Side-chain substitutions at a nanobody interface with an endonuclease domain-containing protein

The target, an endonuclease domain-containing protein from Hyphomicrobiales, has the sequence: MRTSAEVKLWNELRAHRLMGLGFRRQFPIAGYIVDFACSEKKLIVEVDGSQHGQGDAVAGDAARTLRLEQDGWTVLRFWNDDIIPDIDNVCQHIVIAAGLGRASE

The starting binder is a nanobody (VHH) with the sequence: EVQLVESGGGLVQPGGSLRLSCAASGFDVFIFEMHWVRQAPGKGLEWIGRIRGNLRPRYAPSLKSLVTISRDNSKNTLYLQMNSLRAEDTATYYCVRDLTRGGGIYTGHWGQGTTVTVSS

Folding the sequences together gives this model.
């Protein structure tokens, strides 16, 4: 089952709902599949579960982020327990990171 | 280039308070997830807490009543306020951008650390 946090965030991002930003989900970049990407702003948003999970992926996660940043992407990661209780602030954060301080016209 | 410089450590008496600073350059401390982590002499790393933007800060349960993480966006600086200090709080304290942890391994962008000694 897909996490409720991932579904909740996609409902805010899809169809240019968040300040006209064009997000795609499960988007391939540099050999990785990222949760959400806005190519126009070179912005990646990832939804992460508990840090108490799989330890084997830690070095791979760092290499992934470094490679994406080297390609000019900004990578934002939000925890499930940040998204669910605080979706409006997560969305505001994404807008600010995309360089938009106000509604797009 | 991402740089983090911690400061404000030193000798403090038990029961005292101390505020640590982390001056950041090369990125905006508001945008990225920032953490405080400490390492007592001869011990492993201990996560203290994290902050991102206007999201609610999160803290290790054992430290929640003793620490506060804040930042000053105009100075691009992260802070750790520590109260009611005890000998077991003696450690080197690090600020970290984008801390990732799994299997006892930590990665991220780390500062050099600042040392706090709590001693009578």
């Amino acid at each position: 089952m897909r996490t409720s946090a991932e579904v909740k965030l996609w409902n805010e991002l899809r169809a240019h709902r968040l300040m006209g930003l064009g997000f795609r989900r499960q988007f391939p970049i540099a050999g990785y599949i990222v949760d959400f990407a806005c190519s126009e702003k070179k912005l990646i948003v990832e939804v992460d579960g508990s840090q108490h999970g799989q330890g084997d992926a830690v070095a791979g996660d760092a290499a992934r982020t470094l490679r994406l940043e080297q390609d000019g992407w900004t990578v934002l990661r939000f925890w499930n327990d940040d998204i669910i209780p605080d979706i409006d602030n997560v969305c505001q954060h994404i807008v600010i990171a995309a360089g938009l301080g106000r509604a797009s016209e | 280039e991402v740089q983090l410089v911690e400061s404000g450590g030193g000798l403090v008496q038990p029961g005292g308070s101390l505020r640590l600073s982390c001056a950041a350059s090369g990125f905006d401390v508001f945008i990225f997830e920032m953490h405080w982590v400490r390492q007592a002499p001869g011990k492993g790393l201990e996560w203290i807490g994290r902050i991102r933007g206007n999201l609610r800060p999160r803290y290790a349960p054992s430290l929640k009543s003793l620490v506060t993480i804040s930042r000053d966006n105009s100075k691009n600086t992260l802070y750790l306020q520590m109260n009611s200090l005890r000998a077991e709080d003696t450690a080197t304290y690090y600020c970290v951008r984008d801390l990732t942890r799994g299997g006892g391994i930590y990665t991220g962008h780390w500062g050099q650390g600042t040392t706090v000694t709590v001693s009578s």

Residues are numbered sequentially along each chain, not by an antibody scheme. All structures are computed models, and the effects on binding are predicted from them rather than measured.

The site spans helices, a strand and adjoining loops. The binder's CDR1 lies against target His93, Ile96 and Ala97. CDR2 covers target Phe78 and Val90, and its Arg50 and Arg58 form salt bridges with target Asp81 and Asp82, near Trp79. CDR3 reaches target Val58, Ala62 and Glu69.

The first design makes F30L in CDR1, where Phe30 rests against target His93 and Ile96. It scores far below the starting design. No reliable binding pose emerges, suggesting that leucine cannot replace the broad aromatic face on this helix.

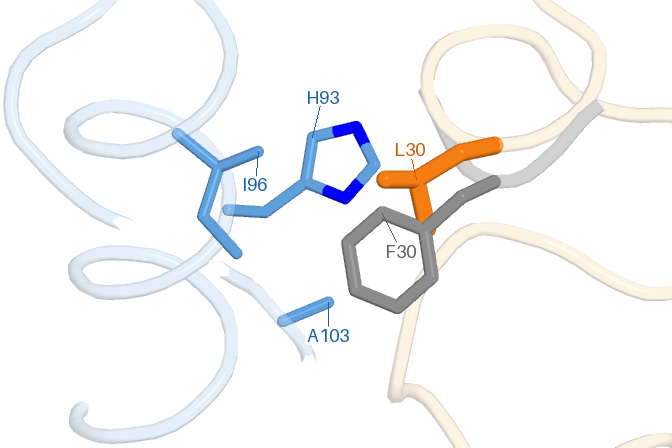
F30L beside target His93, Ile96 and Ala103, with the old side chain gray, the new one orange and target residues blue. Only one of the repeated predictions is pictured each time, with dashes for its possible hydrogen bonds; only those that persist from model to model count as bonds in the text.

The next combines F32T, D98Y and R101S. Binder Phe32 grazes target Thr74 and Val75, Asp98 sits near the like-charged target Glu69, and Arg101 brushes target Val58. Predicted affinity is much lower, and the binder cannot be placed with confidence. Any relief of charge repulsion appears to be outweighed, although the substitution responsible is unknown.

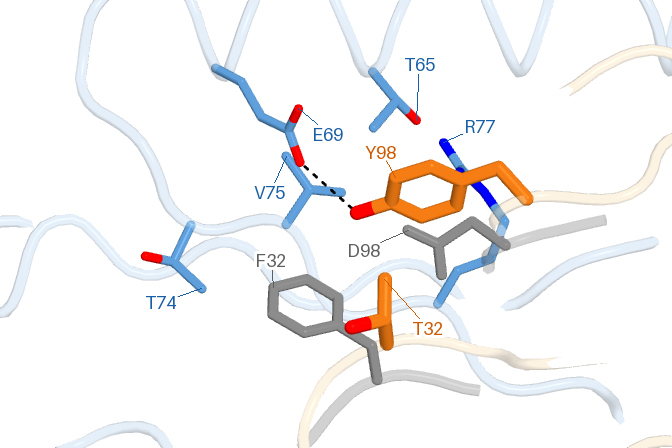
D98Y and F32T with target Thr65, Glu69, Thr74, Val75 and Arg77.

In CDR3, L99H, G102F and G103Q replace a leucine with no stable contact and glycines that skim the target around Gly55. The design ranks about level with the start and is not kept. In a shifted pose, His99 hydrogen-bonds to the backbone of target Val75 and lies against Arg77, while the other new side chains engage little. New contacts need not bring a net gain.

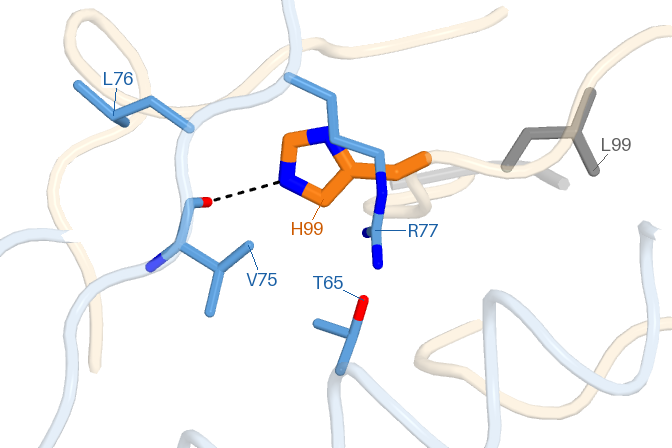
L99H with target Thr65, Val75, Leu76 and Arg77, the old binder overlaid on the new pose.

R56Y changes a CDR2 arginine that only brushes target Asp86. Predicted affinity decreases sharply, and the model finds no convincing pose. So slight a contact does not explain the loss.

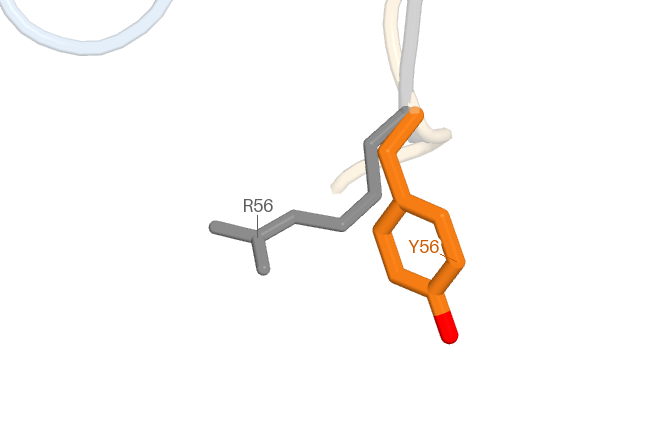
R56Y overlaid on the earlier pose, with no target residue near enough to draw.

R52L, G53P and D98S are made together. Binder Arg52 hydrogen-bonds to the backbone of target Arg77 and lies against Phe78 and His93; binder Gly53 grazes that histidine, and Asp98 is near target Glu69. The design ranks far lower, with no dependable pose. The lost hydrogen bond or proline's restriction of the CDR2 backbone could be responsible.

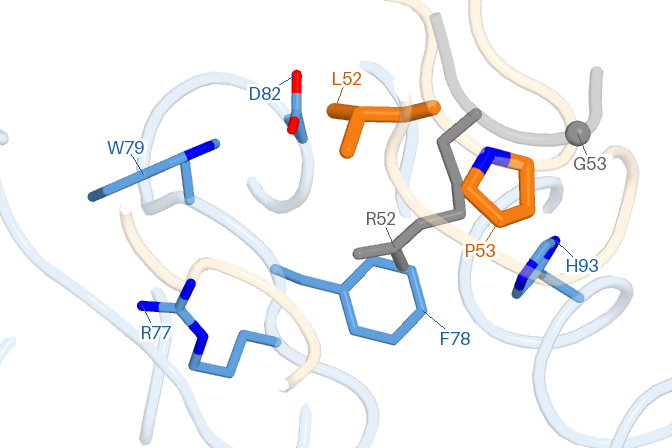
R52L and G53P overlaid on the earlier pose, near target Arg77, Phe78 and His93.

T107A shortens a CDR3 threonine that sits against target Val58 and Ala62. This design scores above the start and becomes the best design so far, so T107A is carried forward. Ala107 touches the same residues only lightly. A smaller side chain may ease crowding or avoid burying a hydroxyl against nonpolar groups.

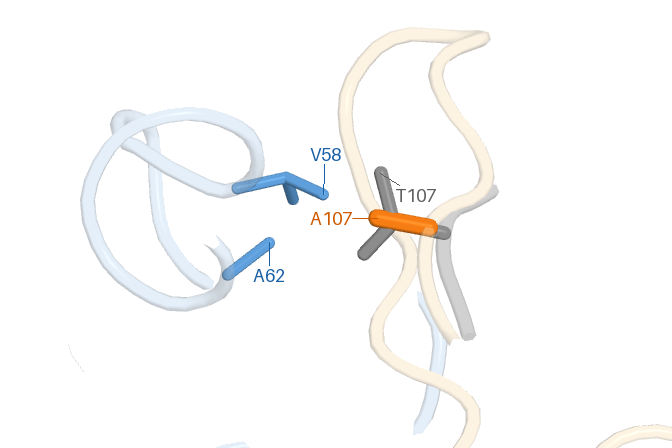
T107A beside target Val58 and Ala62.

On this background, F30L is paired with I31Y. Phe30 contacts target His93 and Ile96, while Ile31 meets target Ile96 and Ala97 and makes a backbone hydrogen bond to His93. The pair is expected to reduce affinity greatly, and no trustworthy pose is found. Since F30L is already damaging alone, the tyrosine's effect cannot be read.

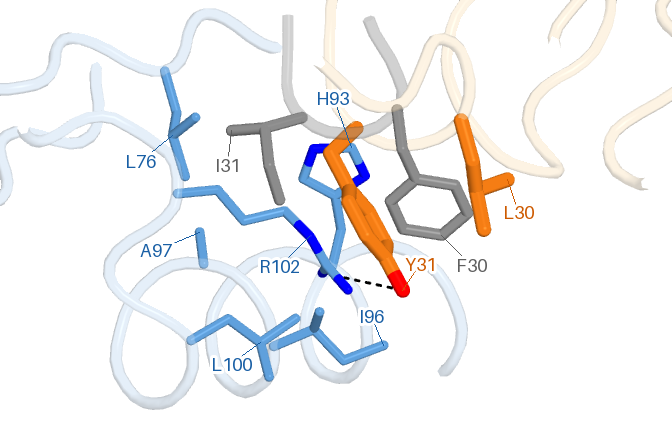
I31Y and F30L among target residues including His93, Ile96 and Ala97.

G53E and I105A alter the glycine beside target His93 and a CDR3 isoleucine resting on target Val58. The result scores far below the best design so far, and its placement is uncertain. Both designs that replace Gly53 fare badly, which may indicate little room there, but neither isolates that position.

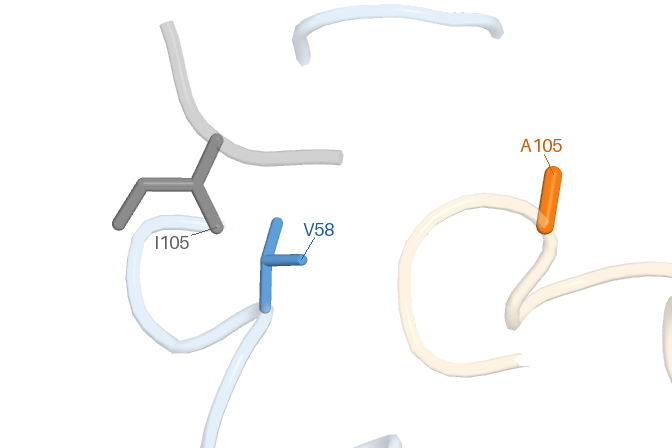
I105A overlaid on the earlier pose, with target Val58.

E33M replaces a CDR1 glutamate that lies against target Trp79 and hydrogen-bonds to it, close to the negative charge of target Asp82. Predicted affinity is far lower, with no settled pose. In this background the hydrogen bond may be worth more than the removal of repulsion.

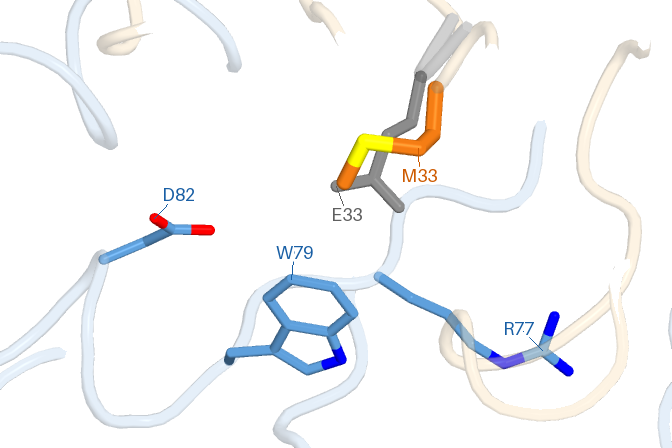
E33M with target Arg77, Trp79 and Asp82.

Another design combines L55Q, T100W and I105V. Leu55 in CDR2 nestles among target Phe78, Asp82, Asn89 and Val90, while binder Thr100 and Ile105 both meet target Val58. It ranks much lower and yields no reliable complex. A polar amide in the leucine's partly hydrophobic niche is a plausible cause, though the CDR3 changes may contribute.

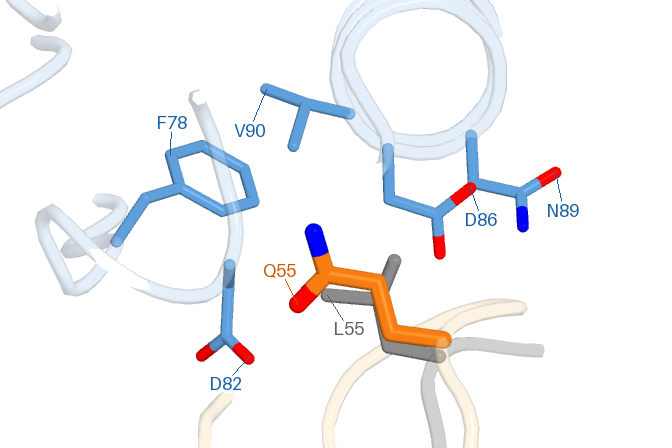
L55Q with target Phe78, Asp82, Asp86, Asn89 and Val90.

I31L exchanges the isoleucine on target Ile96 and Ala97 for its isomer. Predicted affinity decreases steeply, and the pose becomes uncertain. Size and hydrophobicity are conserved, so the position of the side-chain branch probably matters.

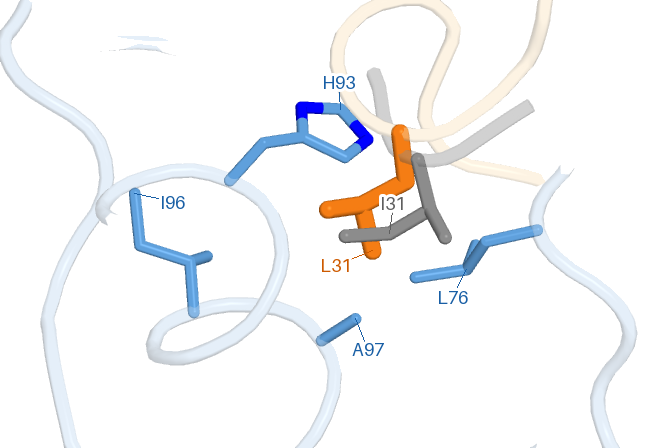
I31L with target Leu76, His93, Ile96 and Ala97.

R52F and T100G remove the arginine that bonds to the backbone of target Arg77 and the threonine on target Val58. Predicted affinity is higher, and both substitutions join T107A in the best design so far. The pose shifts, with Phe52 lying against target Arg77, Phe78 and His93, and Gly100 skimming target Asp61, Ala62 and Arg77. Binder Leu99 now meets target Ala62 and Leu66 and makes a backbone hydrogen bond to Thr65. Binder Glu33 and Arg50 lose their packing against target Trp79, and Glu33 is no longer close to target Asp82. The new ring may suit its aromatic neighbours while glycine lets CDR3 settle, but the contributions cannot be separated.

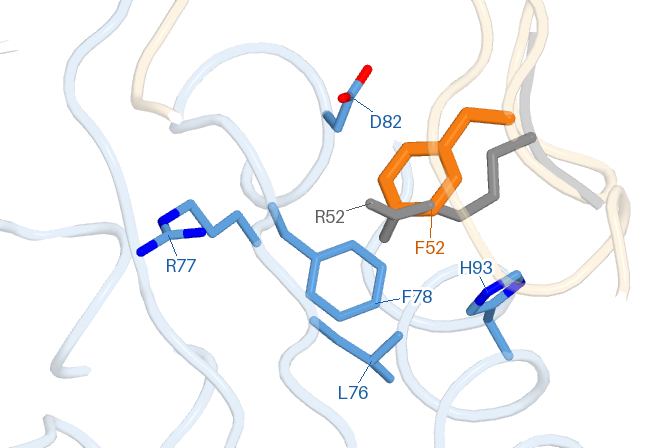
R52F among target residues including Arg77, Phe78 and His93.

F32Q replaces a CDR1 ring that now rests on target Thr74. The design ranks lower. Gln32 only grazes target Glu69 and the strand from Thr74 to Leu76, and added packing elsewhere, on target Trp79 and Asp81, does not compensate. A flexible amide seems to cover this strand less well than a ring.

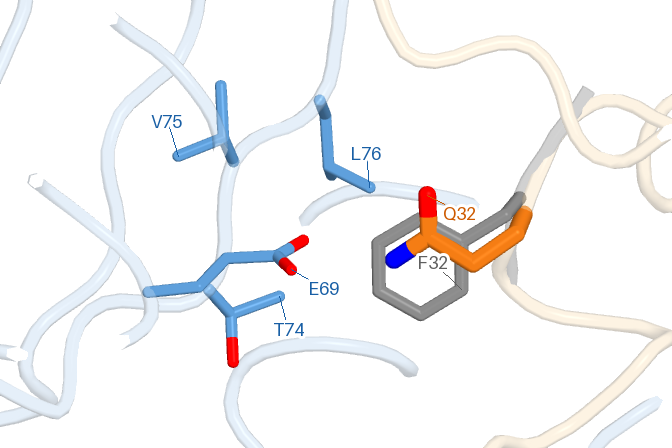
F32Q with target Glu69, Thr74, Val75 and Leu76.

R56Y is tried again, with Arg56 still at the edge of target Asp86. Predicted affinity is essentially unchanged, and the substitution is not kept. Tyr56 makes no lasting contact. Its earlier cost apparently depends on the rest of the binder.

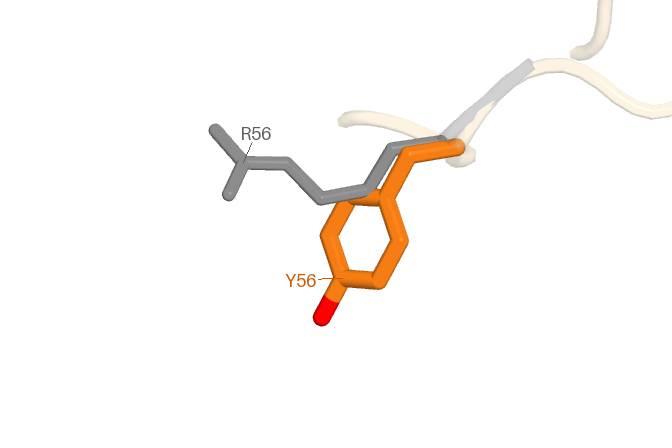
R56Y, with no target residue close enough to be shown.

L55N places a small amide where leucine contacts target Phe78, Asp82, Asn89 and Val90. It is expected to reduce affinity severely, and no credible pose results. This single substitution supports the inference that the niche needs a nonpolar side chain.

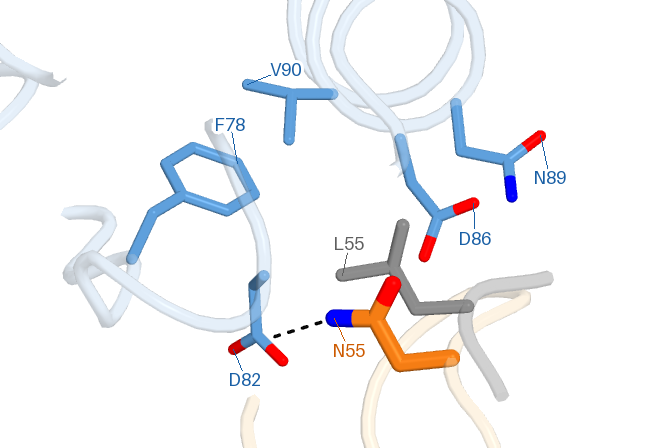
L55N with target Phe78, Asp82, Asp86, Asn89 and Val90.

I31L is next combined with R101F and G102E. Ile31 still lies on target Ile96 and Ala97. In the current pose, binder Arg101 forms salt bridges with target Asp48 and Asp61 near the like-charged Arg77, and binder Gly102 makes a backbone hydrogen bond to target His52. The design scores far below the best design so far. Leu31 keeps the isoleucine's contacts, but the pose shifts and those CDR3 bonds disappear. Binder Leu55 also loses target Val90, and Leu99 loses target Ala62 and Thr65, so the damage may be spread across the interface.

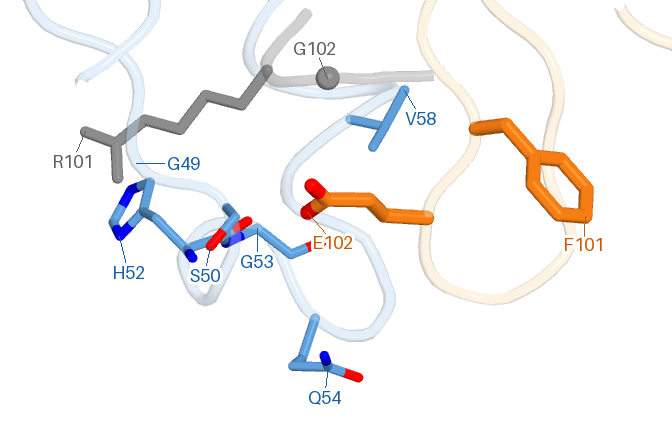
R101F and G102E near target His52, Gln54 and Val58, the old binder overlaid on the new pose.

R101F and G102E are then combined with E33M, which removes the glutamate's hydrogen bond to target Trp79 along with the same CDR3 bonds. Predicted affinity increases, and all three are carried forward. Met33 lies against target Trp79, joined by binder Trp47, Arg50 and Arg58, whereas Phe101 and Glu102 merely brush target Asp61 and Val58, respectively. Closer packing around the indole is a likely reason. However, E33M alone is very harmful in the earlier background, so any benefit appears to require the newer pose or its companion substitutions.

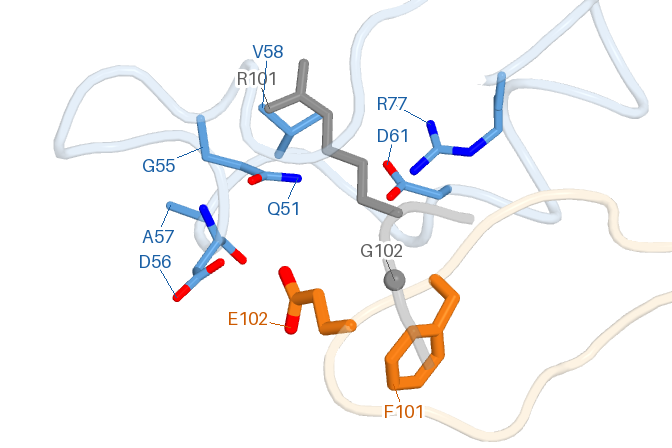
R101F and G102E among target residues including Val58, Asp61 and Arg77.

F30I and L99F change the ring on target His93, Ile96 and Ala103 and the leucine held against target Ala62 and Thr65. The design ranks far lower. Ile30 only grazes target His93, Phe99 finds no stable partner, and binder framework Asn73 loses its hydrogen bond to target Glu105. Either substitution could be responsible, though the result agrees with a need for a ring at position 30.

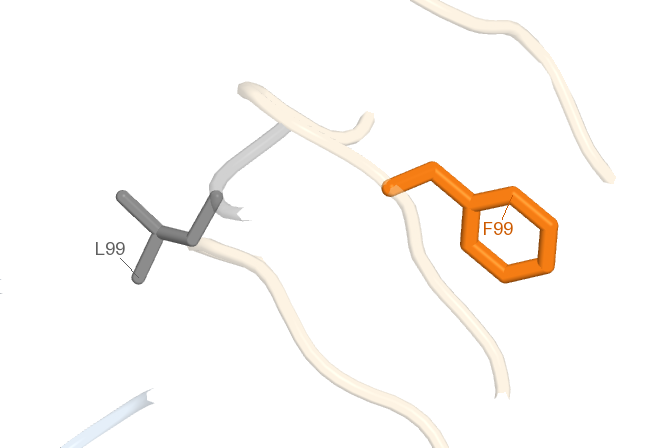
L99F with the old binder overlaid on the new pose and no target residue near enough to draw.

L55M substitutes methionine for the leucine among target Phe78, Asp82, Asn89 and Val90. It scores about the same as the best design so far, and leucine stays. Met55 retains those contacts and reaches target His93, while the bond from binder Asn73 to target Glu105 is lost. The niche appears to tolerate another nonpolar side chain of similar size.

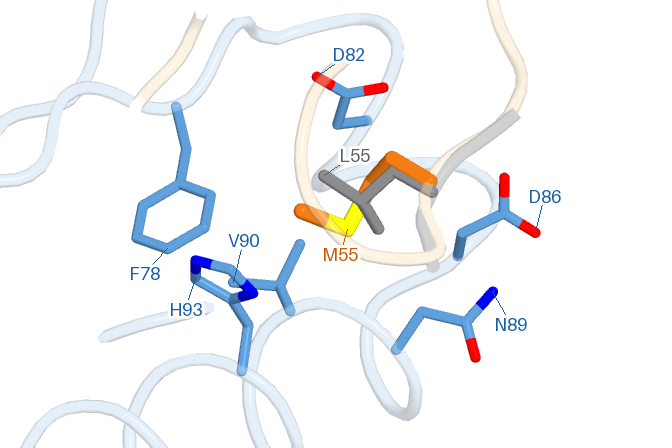
L55M among target residues including Phe78, Asn89, Val90 and His93.

The best design overall carries E33M, R52F, T100G, R101F, G102E and T107A. Its predicted affinity is far higher than that of the start, and its interface is modelled with confidence. Its sequence is: EVQLVESGGGLVQPGGSLRLSCAASGFDVFIFMMHWVRQAPGKGLEWIGRIFGNLRPRYAPSLKSLVTISRDNSKNTLYLQMNSLRAEDTATYYCVRDLGFEGGIYAGHWGQGTTVTVSS

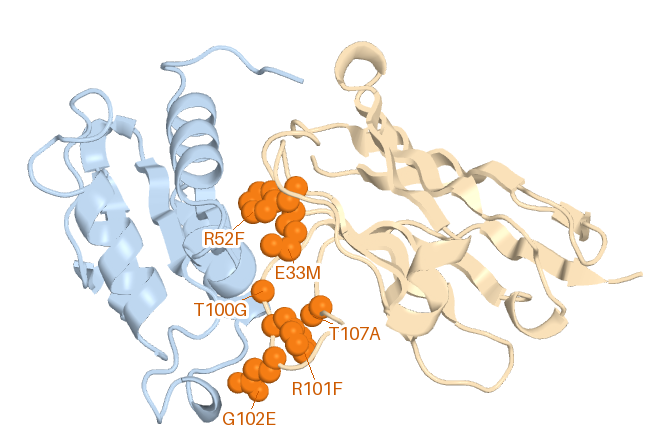
The final complex, with the target pale blue, the binder pale orange and side chains that differ from the start as orange spheres.

The predictions favor a binder that covers target Phe78 and the helix around His93 with closely fitting nonpolar side chains: phenylalanine at 30, isoleucine at 31, leucine or methionine at 55, and phenylalanine at 52, introduced together with glycine at 100. They also favor a ring at binder position 32 against target Thr74 and, in the final background, Met33, Trp47, Arg50 and Arg58 gathered around target Trp79. Charge pairing borders this core, with binder Arg50 and Arg58 meeting target Asp82 and binder Arg97 meeting target Glu69, although these arginines are never varied. In CDR3, the favored design has Leu99 against target Ala62 and Thr65 and a small residue at 107, and it does without the salt bridges of Arg101.

The predictions disfavor aliphatic replacements at binder position 30, altered branching at 31, and polar amides at 32 or 55, and they give more tentative reason to keep Gly53. Substitutions at 33 and 56 need to be judged afresh whenever the surrounding sequence or pose changes.